Mutations in an antibody Fv directed at a PTS EIIB protein

The target was the PTS EIIB type-3 domain-containing protein from Erysipelotrichaceae bacterium: MKKIGLFCVGGLTTTLLVNKMKKIANEQGYPLDISAYPTIEMDVKGKNCDLIILGPQAASSLKDVERKYPNKKVMVCDMLAFSQIDAKKILEAAKALLES

The starting Fv, with its heavy chain (HC) and light chain (LC) each numbered sequentially, was: VH: QVQLQQSGTELVMPGASVKMSCKASGYTITKYFMHWVKQRPGQGLEWIGSIFASFDFISHNEKFKGKATLTVDESSSTAYMQLSSLTSEDSAVYFCSRGELFEDYFDYWGQGTSVTVSS VL: DIVLTQSPAILSVSPGERVSFSCRASQNVYQILHWYQQRTNESPRLIIKYANQLASGIPSRFSGSGSGTDFTLSINSVESEDIADYYCQQTLRFPLTFGGGTKLELK

Predicted complex (target, then binder):
């Protein structure tokens, strides 16, 4: 089972988003281990991820994260999808990157 | 103007169930978190669970899983909490409270519903 | 679960005094910690959000500080209307948790 880490500010809304992504993934027959973390936990939690998703507020960290984890897949979450809790759009982008 | 109006005092027998309401006005109930909080007499605040109806999201404190059932009726703009298998430990004031998307704090609170489980 | 420990349980003060309330988290909650006031027979009311931001309509004599695991709520000159119970709350992770509360009373 692939591990996805969503790194952003944390809190209630991020948990809601992750739960929705997991539900959609299960309904598609593509189960994923998805967790949300505060961005400051990147050094500890990022090492256990197959894919790292940066929240829009952390987009400027993309190159530093790619440098820290050169063998991991890293993406920035689309800002509009994040603000609208469009879990399906975020999940499809993540799946596409995992399959590349 | 945002208001949360809770149902009145409940006096109930052990083993029974009670369903209390929290009527929301001044906003669209399905687009905000609704939180439920327990406070026993002379005690602190304890989070029971949260619901976000438009995203089919429900989260419970593990202590209350199976005890509390959270629902929202959009047409009446009312959130409900049902407590089952009541014991004296369930005697408390129960609050509903609202949370905005992307704002984690509880910004508006209902006046509370007092539940007394007779011995 | 993230445990919030408030101390002391009771603060006794005279009007005009400065007071501080302590909240300690069992895990790093960054600044995702909020403070509520509850007067006798009333619902809780938000006073500080995100450790140090004053909520709308709250008097400027209230302030908050801290991050990580150690947080402080302060009232720089207590007024009689401030007599209440005060609770900290973390909303970083479910389950959401409150501290045990600190009662502010008049001498």
């Amino acid at each position: 089972m692939k591990k996805i880490g969503l790194f952003c500010v944390g809190g209630l809304t991020t948990t809601l988003l992750v739960n929705k992504m997991k539900k959609i993934a299960n309904e598609q027959g593509y189960p994923l281990d998805i967790s949300a973390y505060p961005t400051i936990e990147m050094d500890v939690k990022g090492k256990n991820c197959d894919l790292i998703i940066l929240g829009p507020q952390a987009a400027s960290s993309l190159k530093d994260v790619e440098r820290k984890y050169p063998n991991k897949k890293v993406m920035v979450c689309d800002m509009l999808a994040f603000s609208q809790i469009d879990a399906k759009k975020i999940l499809e982008a993540a799946k596409a990157l995992l399959e590349s | 103007q945002v208001q949360l109006q809770q149902s009145g005092t409940e006096l109930v027998m052990p083993g029974a169930s009670v369903k209390m309401s929290c009527k929301a006005s001044g906003y669209t109930i399905t687009k905000y978190f609704m939180h439920w909080v327990k406070q026993r007499p002379g005690q602190g605040l304890e989070w029971i669970g949260s619901i976000f109806a438009s995203f089919d999201f429900i989260s419970h404190n593990e202590k209350f899983k199976g005890k509390a059932t959270l629902t929202v009726d959009e047409s009446s703009s009312t959130a409900y909490m049902q407590l089952s298998s009541l014991t004296s430990e369930d005697s408390a004031v129960y609050f509903c409270s609202r949370g905005e998307l992307f704002e984690d704090y509880f910004d508006y609170w209902g006046q509370g519903t007092s539940v007394t489980v007779s011995s | 679960d993230i445990v919030l420990t408030q101390s002391p349980a009771i603060l006794s003060v005279s009007p005009g005094e400065r007071v501080s309330f302590s909240c300690r988290a069992s895990q790093n909650v960054y600044q995702i910690l909020h403070w509520y006031q509850q007067r006798t027979n009333e619902s809780p009311r938000l006073i500080i959000k995100y450790a140090n931001q004053l909520a709308s309509g709250i008097p400027s004599r209230f302030s908050g500080s801290g991050s990580g695991t150690d947080f402080t709520l302060s009232i720089n000159s207590v007024e009689s209307e401030d007599i209440a119970d005060y609770y900290c709350q973390q909303t970083l992770r479910f389950p959401l948790t409150f501290g045990g509360g600190t009662k502010l009373e008049l001498k």

All structures were predicted, and each mutation's effect was derived by comparing modelled interfaces rather than by measurement.

Round 1. Binding of the HC F55W/F57L variant was predicted to fall far short of the starting design's, which remained the working design. Both CDR-H2 phenylalanines had rested on the target's helical residue L16, and HC F55 also met target K20 and I85. The variant could not be placed reliably, so its contacts offered no explanation.

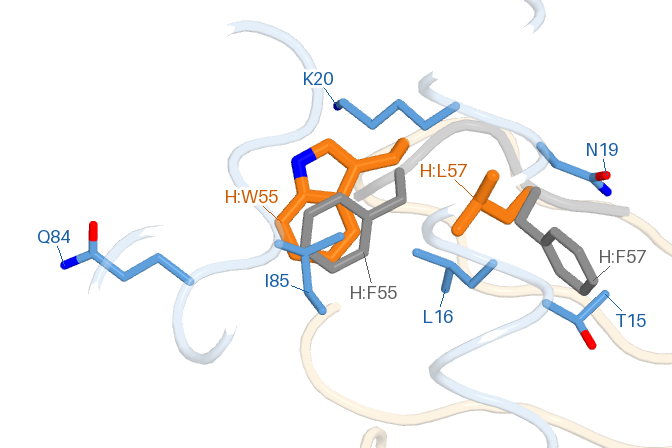
HC F55W/F57L overlaid on the earlier pose, with old side chains in gray, new ones in orange and target residues, including L16, K20 and I85, in blue. Dashes in these pictures mark polar contacts in a single prediction; a bond that most other predictions lack is treated as absent in the text.

Round 2. The binder bearing HC G99N/LC L96V was predicted to hold the target better and became the working design. In CDR-H3, asparagine grazed target T13 where glycine had made no consistent contact, while in CDR-L3 the smaller valine still packed against target L12. HC F102 lost its contact with target S83. These small shifts did not clearly explain the gain.

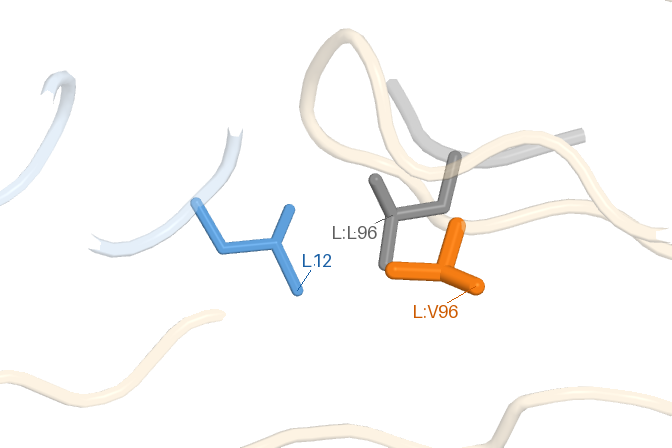
LC L96V beside target L12.

Round 3. For HC D104E, the computed binding outlook was positive, and the mutation was carried forward. The CDR-H3 aspartate had lain against target G11 and L12, hydrogen bonding to the L12 backbone. Glutamate kept these contacts and added bonds to the backbone and side chain of target T13, probably because its extra methylene brought the carboxylate within reach. Elsewhere, HC F57 gained target T15 and N19 and HC F102 regained target S83, while HC L101 and LC Y30 lost packing against target I85 and E41, respectively.

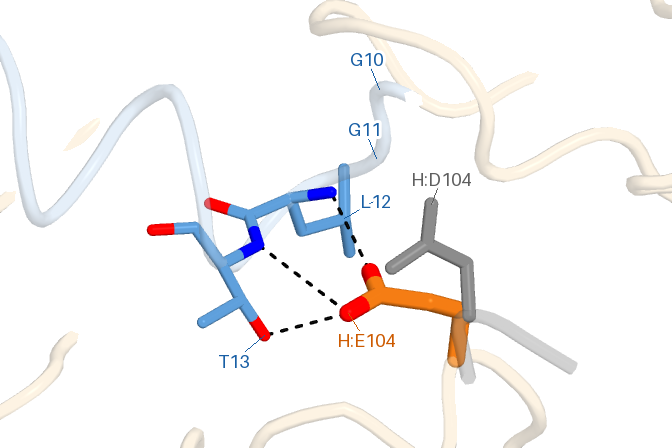
HC D104E with target G10, G11, L12 and T13.

Round 4. Under HC D56A, interaction with the target was expected to be essentially unaffected, and the aspartate was retained. Both residues only brushed target K23 from CDR-H2, suggesting that the negative charge contributed little.

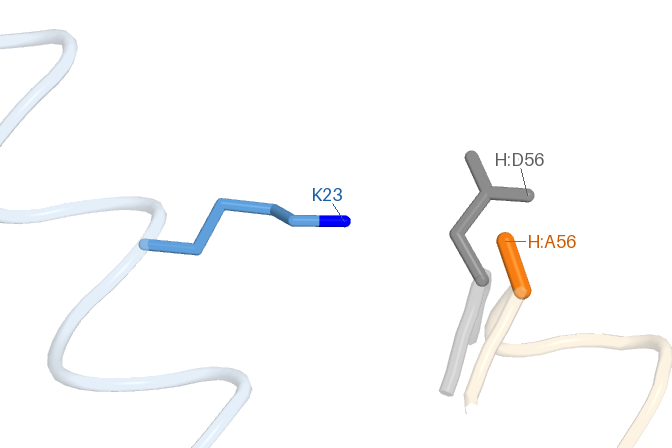
HC D56A beside target K23.

Round 5. In predicted binding, the LC Y30T/I32Q variant outperformed the working design and replaced it. In CDR-L1, threonine kept the tyrosine's contact with target I40 but not P38, and glutamine, like isoleucine, only skimmed target V9, G10 and G11. LC N28 now met target I40 and LC L92 met target P38. Removing the bulky ring may have let these neighbours settle closer, though neither mutation was tried alone.

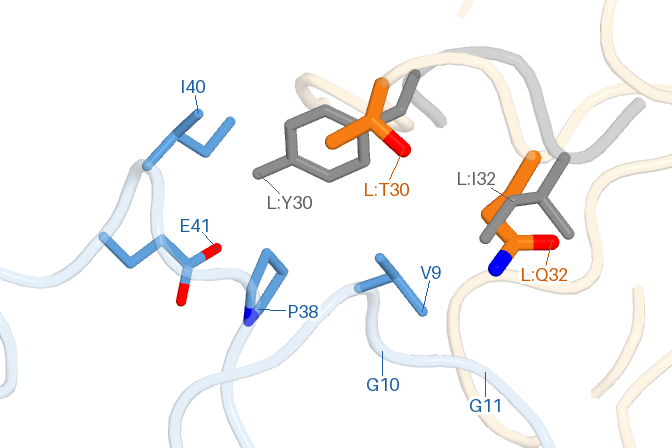
LC Y30T/I32Q with target V9 to G11, P38, I40 and E41.

Round 6. The binder carrying HC F57L/F106P was modelled as adhering far worse than the working design. HC F57 had spanned target T15, L16 and N19, whereas leucine reached only L16. HC position 106 made no lasting target contact in either form, but proline could have distorted CDR-H3, so either mutation might have been responsible.

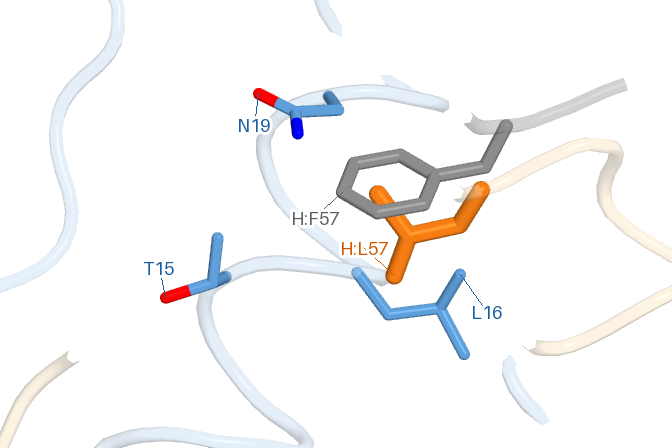
HC F57L against target T15, L16 and N19.

Round 7. The predicted binding outlook for HC F57S/E104T was strongly negative. Serine scarcely reached target L16 and N19, and threonine touched target L12 without any of the glutamate's hydrogen bonds. LC T91 and V96 also came away from target L12, and LC L92 lost a backbone bond to target G11, suggesting that the disruption spread across both chains.

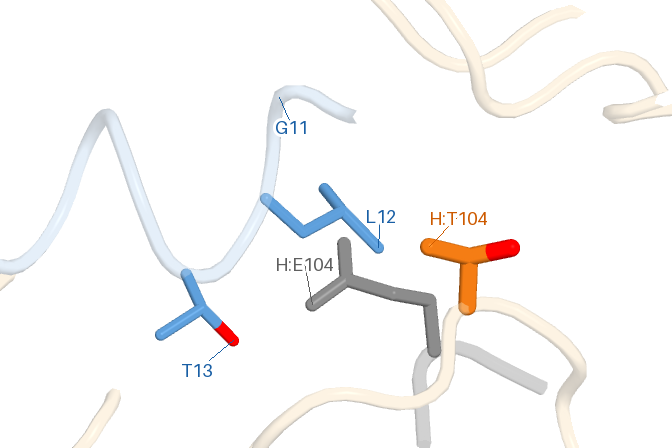
HC E104T with target G11, L12 and T13.

Round 8. With HC F52L/D56I, interaction was predicted to be heavily disfavoured. In CDR-H2, leucine only grazed target L16, on which the ring had rested, and isoleucine lost the bond that the HC D56 backbone by then made to target K23. HC F57 also parted from target T15 and N19, consistent with the loop loosening from the helix.

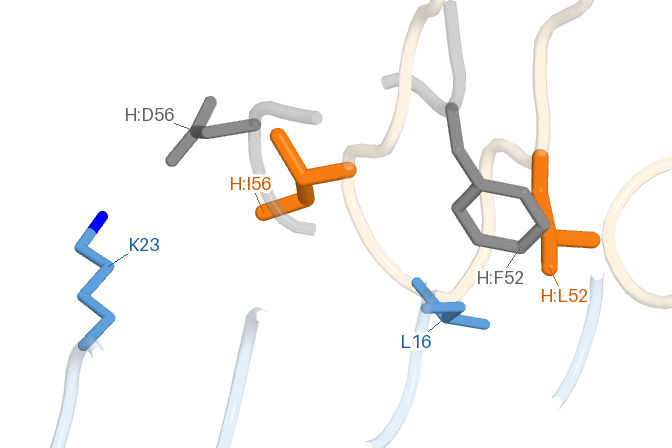
HC F52L/D56I near target L16 and K23.

Round 9. The HC F57I/LC T91M variant greatly underperformed the working design in computed binding. The mutations replaced the ring covering target T15, L16 and N19 and enlarged a small CDR-L3 residue against target L12. Lost packing and crowding were both plausible, but no dependable arrangement of the complex emerged to distinguish them.

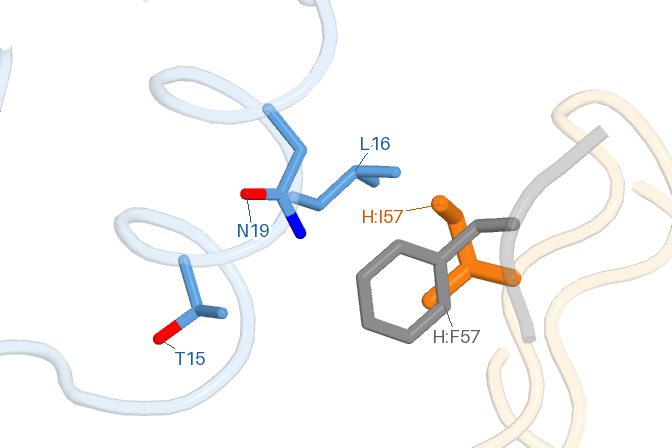
HC F57I with target T15, L16 and N19.

Round 10. The binder bearing HC F102S/E104R was expected to grip the target far less well than the working design. From CDR-H3, HC F102 had covered target T13, F82, S83 and I85 and bonded to T13 through its backbone; serine sustained none of this. Arginine reversed the glutamate's charge and exchanged its bonds to target L12 and T13 for one to the target G10 backbone. New contacts from HC L101 and LC Q32 evidently did not compensate.

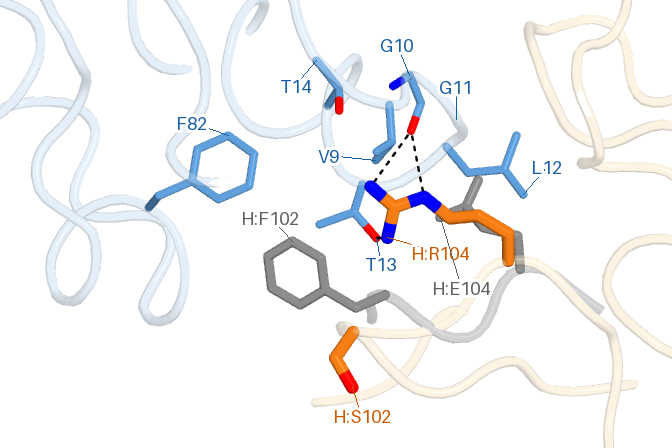
HC F102S/E104R with target V9 to T14 and F82.

Round 11. For HC E104Y, the modelled binding outlook was negative. Tyrosine lay against target G10, L12 and T13 but formed none of the carboxylate's hydrogen bonds, and a backbone bond to target T13 passed from HC F102 to HC L101. The site appeared to reward a well-placed hydrogen bond acceptor more than bulk.

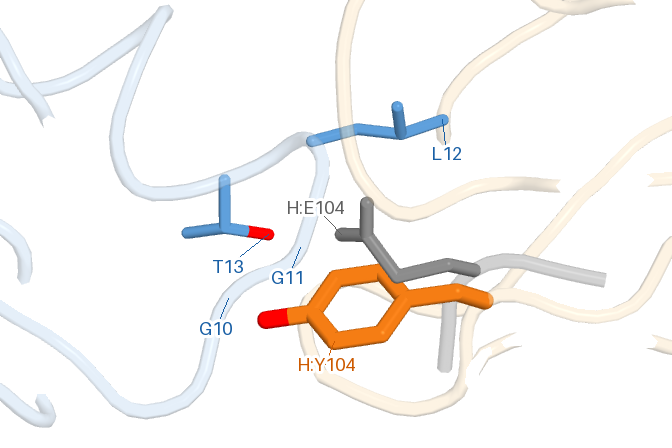
HC E104Y with target G10 to T13.

Round 12. Under HC F57Y/LC R93E, interaction was predicted to be disfavoured. Tyrosine retained target L16 and N19 but lost T15. In CDR-L3, a salt bridge to target E41 gave way to two neighbouring negative charges. Repulsion was a likely contributor, although it could not be separated from the change in packing.

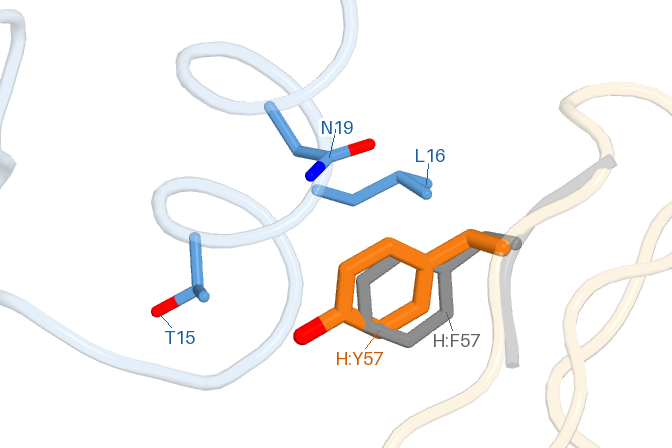
HC F57Y against target T15, L16 and N19.

Round 13. Predicted binding of the HC F33Q variant fell far below that of the working design. The CDR-H1 ring had bridged target L12 and L16, whereas glutamine made only glancing contact with L12. Nearby contacts were both gained and lost, but the simplest inference was that a polar amide could not replace a broad hydrophobic face against two leucines.

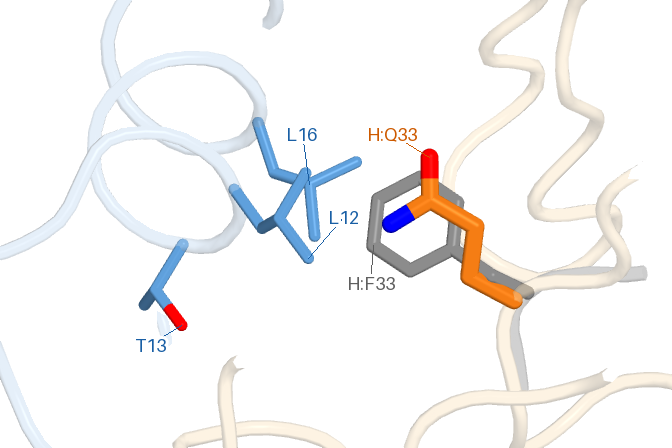
HC F33Q with target L12, T13 and L16.

Round 14. The binder with HC L101T was predicted to attach less well than the working design. This CDR-H3 residue switched from target T13 to I85, while HC F102 lost its own contact with I85. The shorter, branched threonine may therefore have disturbed the seating of the adjacent ring.

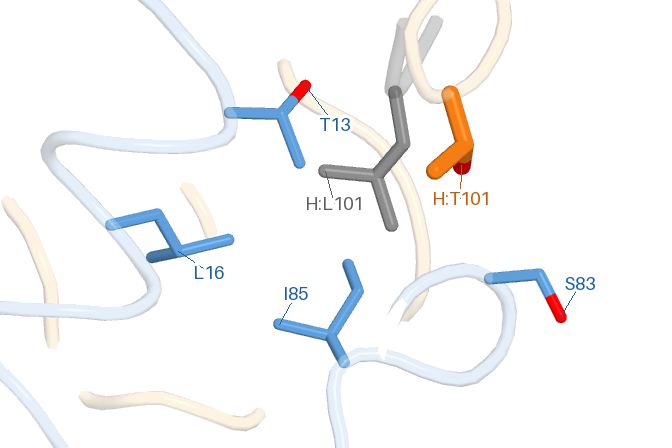
HC L101T among target T13, L16, S83 and I85.

Round 15. The computed binding outlook for LC F94L was unfavourable. Leucine still met target L12 and T15 from CDR-L3, but LC T91 and V96 lost contact with target L12 as HC H35 gained it. The ring seemed to help shape the pocket around L12 in a way that a smaller hydrophobic residue did not.

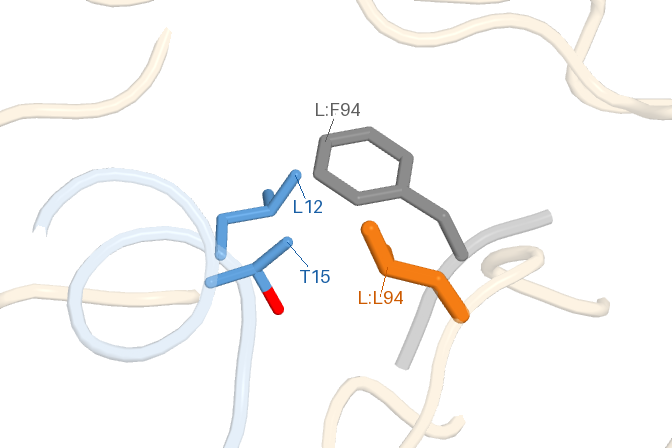
LC F94L beside target L12 and T15.

Round 16. With HC F55W/LC R93K, interaction was expected to be about unchanged, and the working design was kept. Tryptophan preserved the packing against target L16, K20 and I85 and the backbone bond to target K23. Lysine maintained the salt bridge to target E41 and added contact with target P38. This tolerance pointed to HC F57L as the likelier cause of the loss in round 1, albeit in a different background.

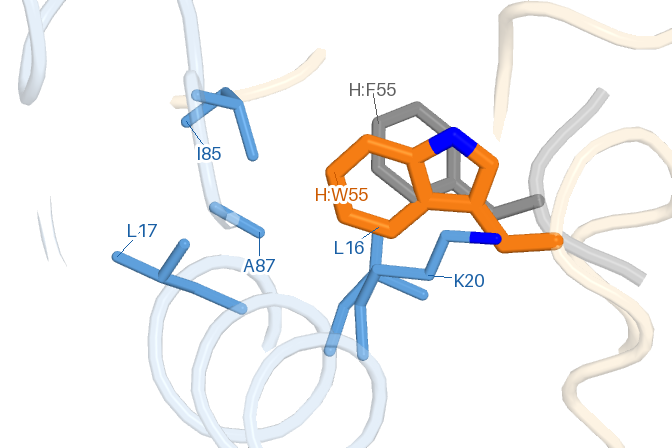
HC F55W with target L16, L17, K20, I85 and A87.

Round 17. The HC F57I/N99V variant trailed the working design by a wide margin in predicted binding. Isoleucine met target L16 and K20 but gave up T15 and N19, and valine lost the asparagine's faint contact with target L12. HC E104 also lost its packing against target G11 and its bonds to the target L12 and T13 backbone, so part of the cost was probably indirect.

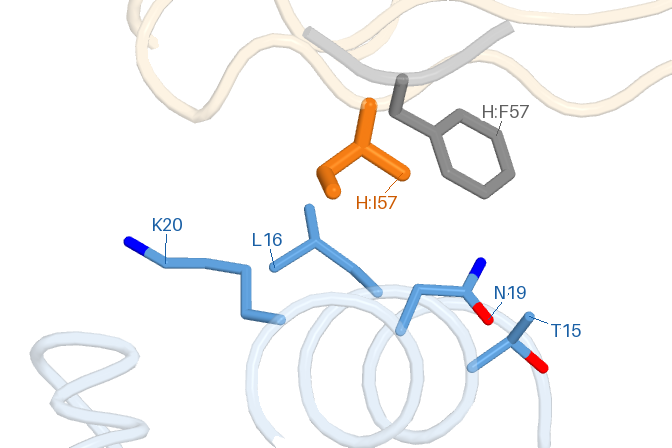
HC F57I with target T15, L16, N19 and K20.

The best design overall arose in round 5, combined HC G99N/D104E with LC Y30T/I32Q/L96V, and was predicted, with a confidently modelled interface, to bind far better than the starting Fv: VH: QVQLQQSGTELVMPGASVKMSCKASGYTITKYFMHWVKQRPGQGLEWIGSIFASFDFISHNEKFKGKATLTVDESSSTAYMQLSSLTSEDSAVYFCSRNELFEEYFDYWGQGTSVTVSS VL: DIVLTQSPAILSVSPGERVSFSCRASQNVTQQLHWYQQRTNESPRLIIKYANQLASGIPSRFSGSGSGTDFTLSINSVESEDIADYYCQQTLRFPVTFGGGTKLELK

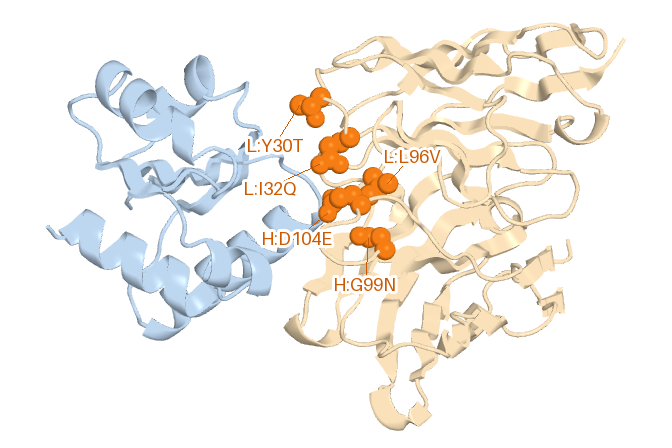
The final complex, with the target in pale blue, the binder in pale orange and side chains that differ from the start as orange spheres.

Taken together, the predictions favoured hydrophobic, largely aromatic cover over target L12 and L16. Single mutations supported phenylalanine at HC 33 and LC 94. The case for it at HC 52 and 57 rested on paired mutations, although every variant that replaced HC F57 fared worse. HC 55 appeared to accept either phenylalanine or tryptophan, while HC L101 and F102 were the preferred cover for target T13 and the patch around F82 and I85.

Among polar contacts, the predictions favoured glutamate at HC 104, long enough to bond with both target L12 and T13, and a positive residue at LC 93 facing target E41. Smaller side chains at LC 30 and 96 accompanied gains, but only alongside LC Q32 and HC N99, respectively. The models argued against removing the central rings, shortening HC L101 to threonine, replacing the HC 104 carboxylate, or setting an acidic residue opposite target E41.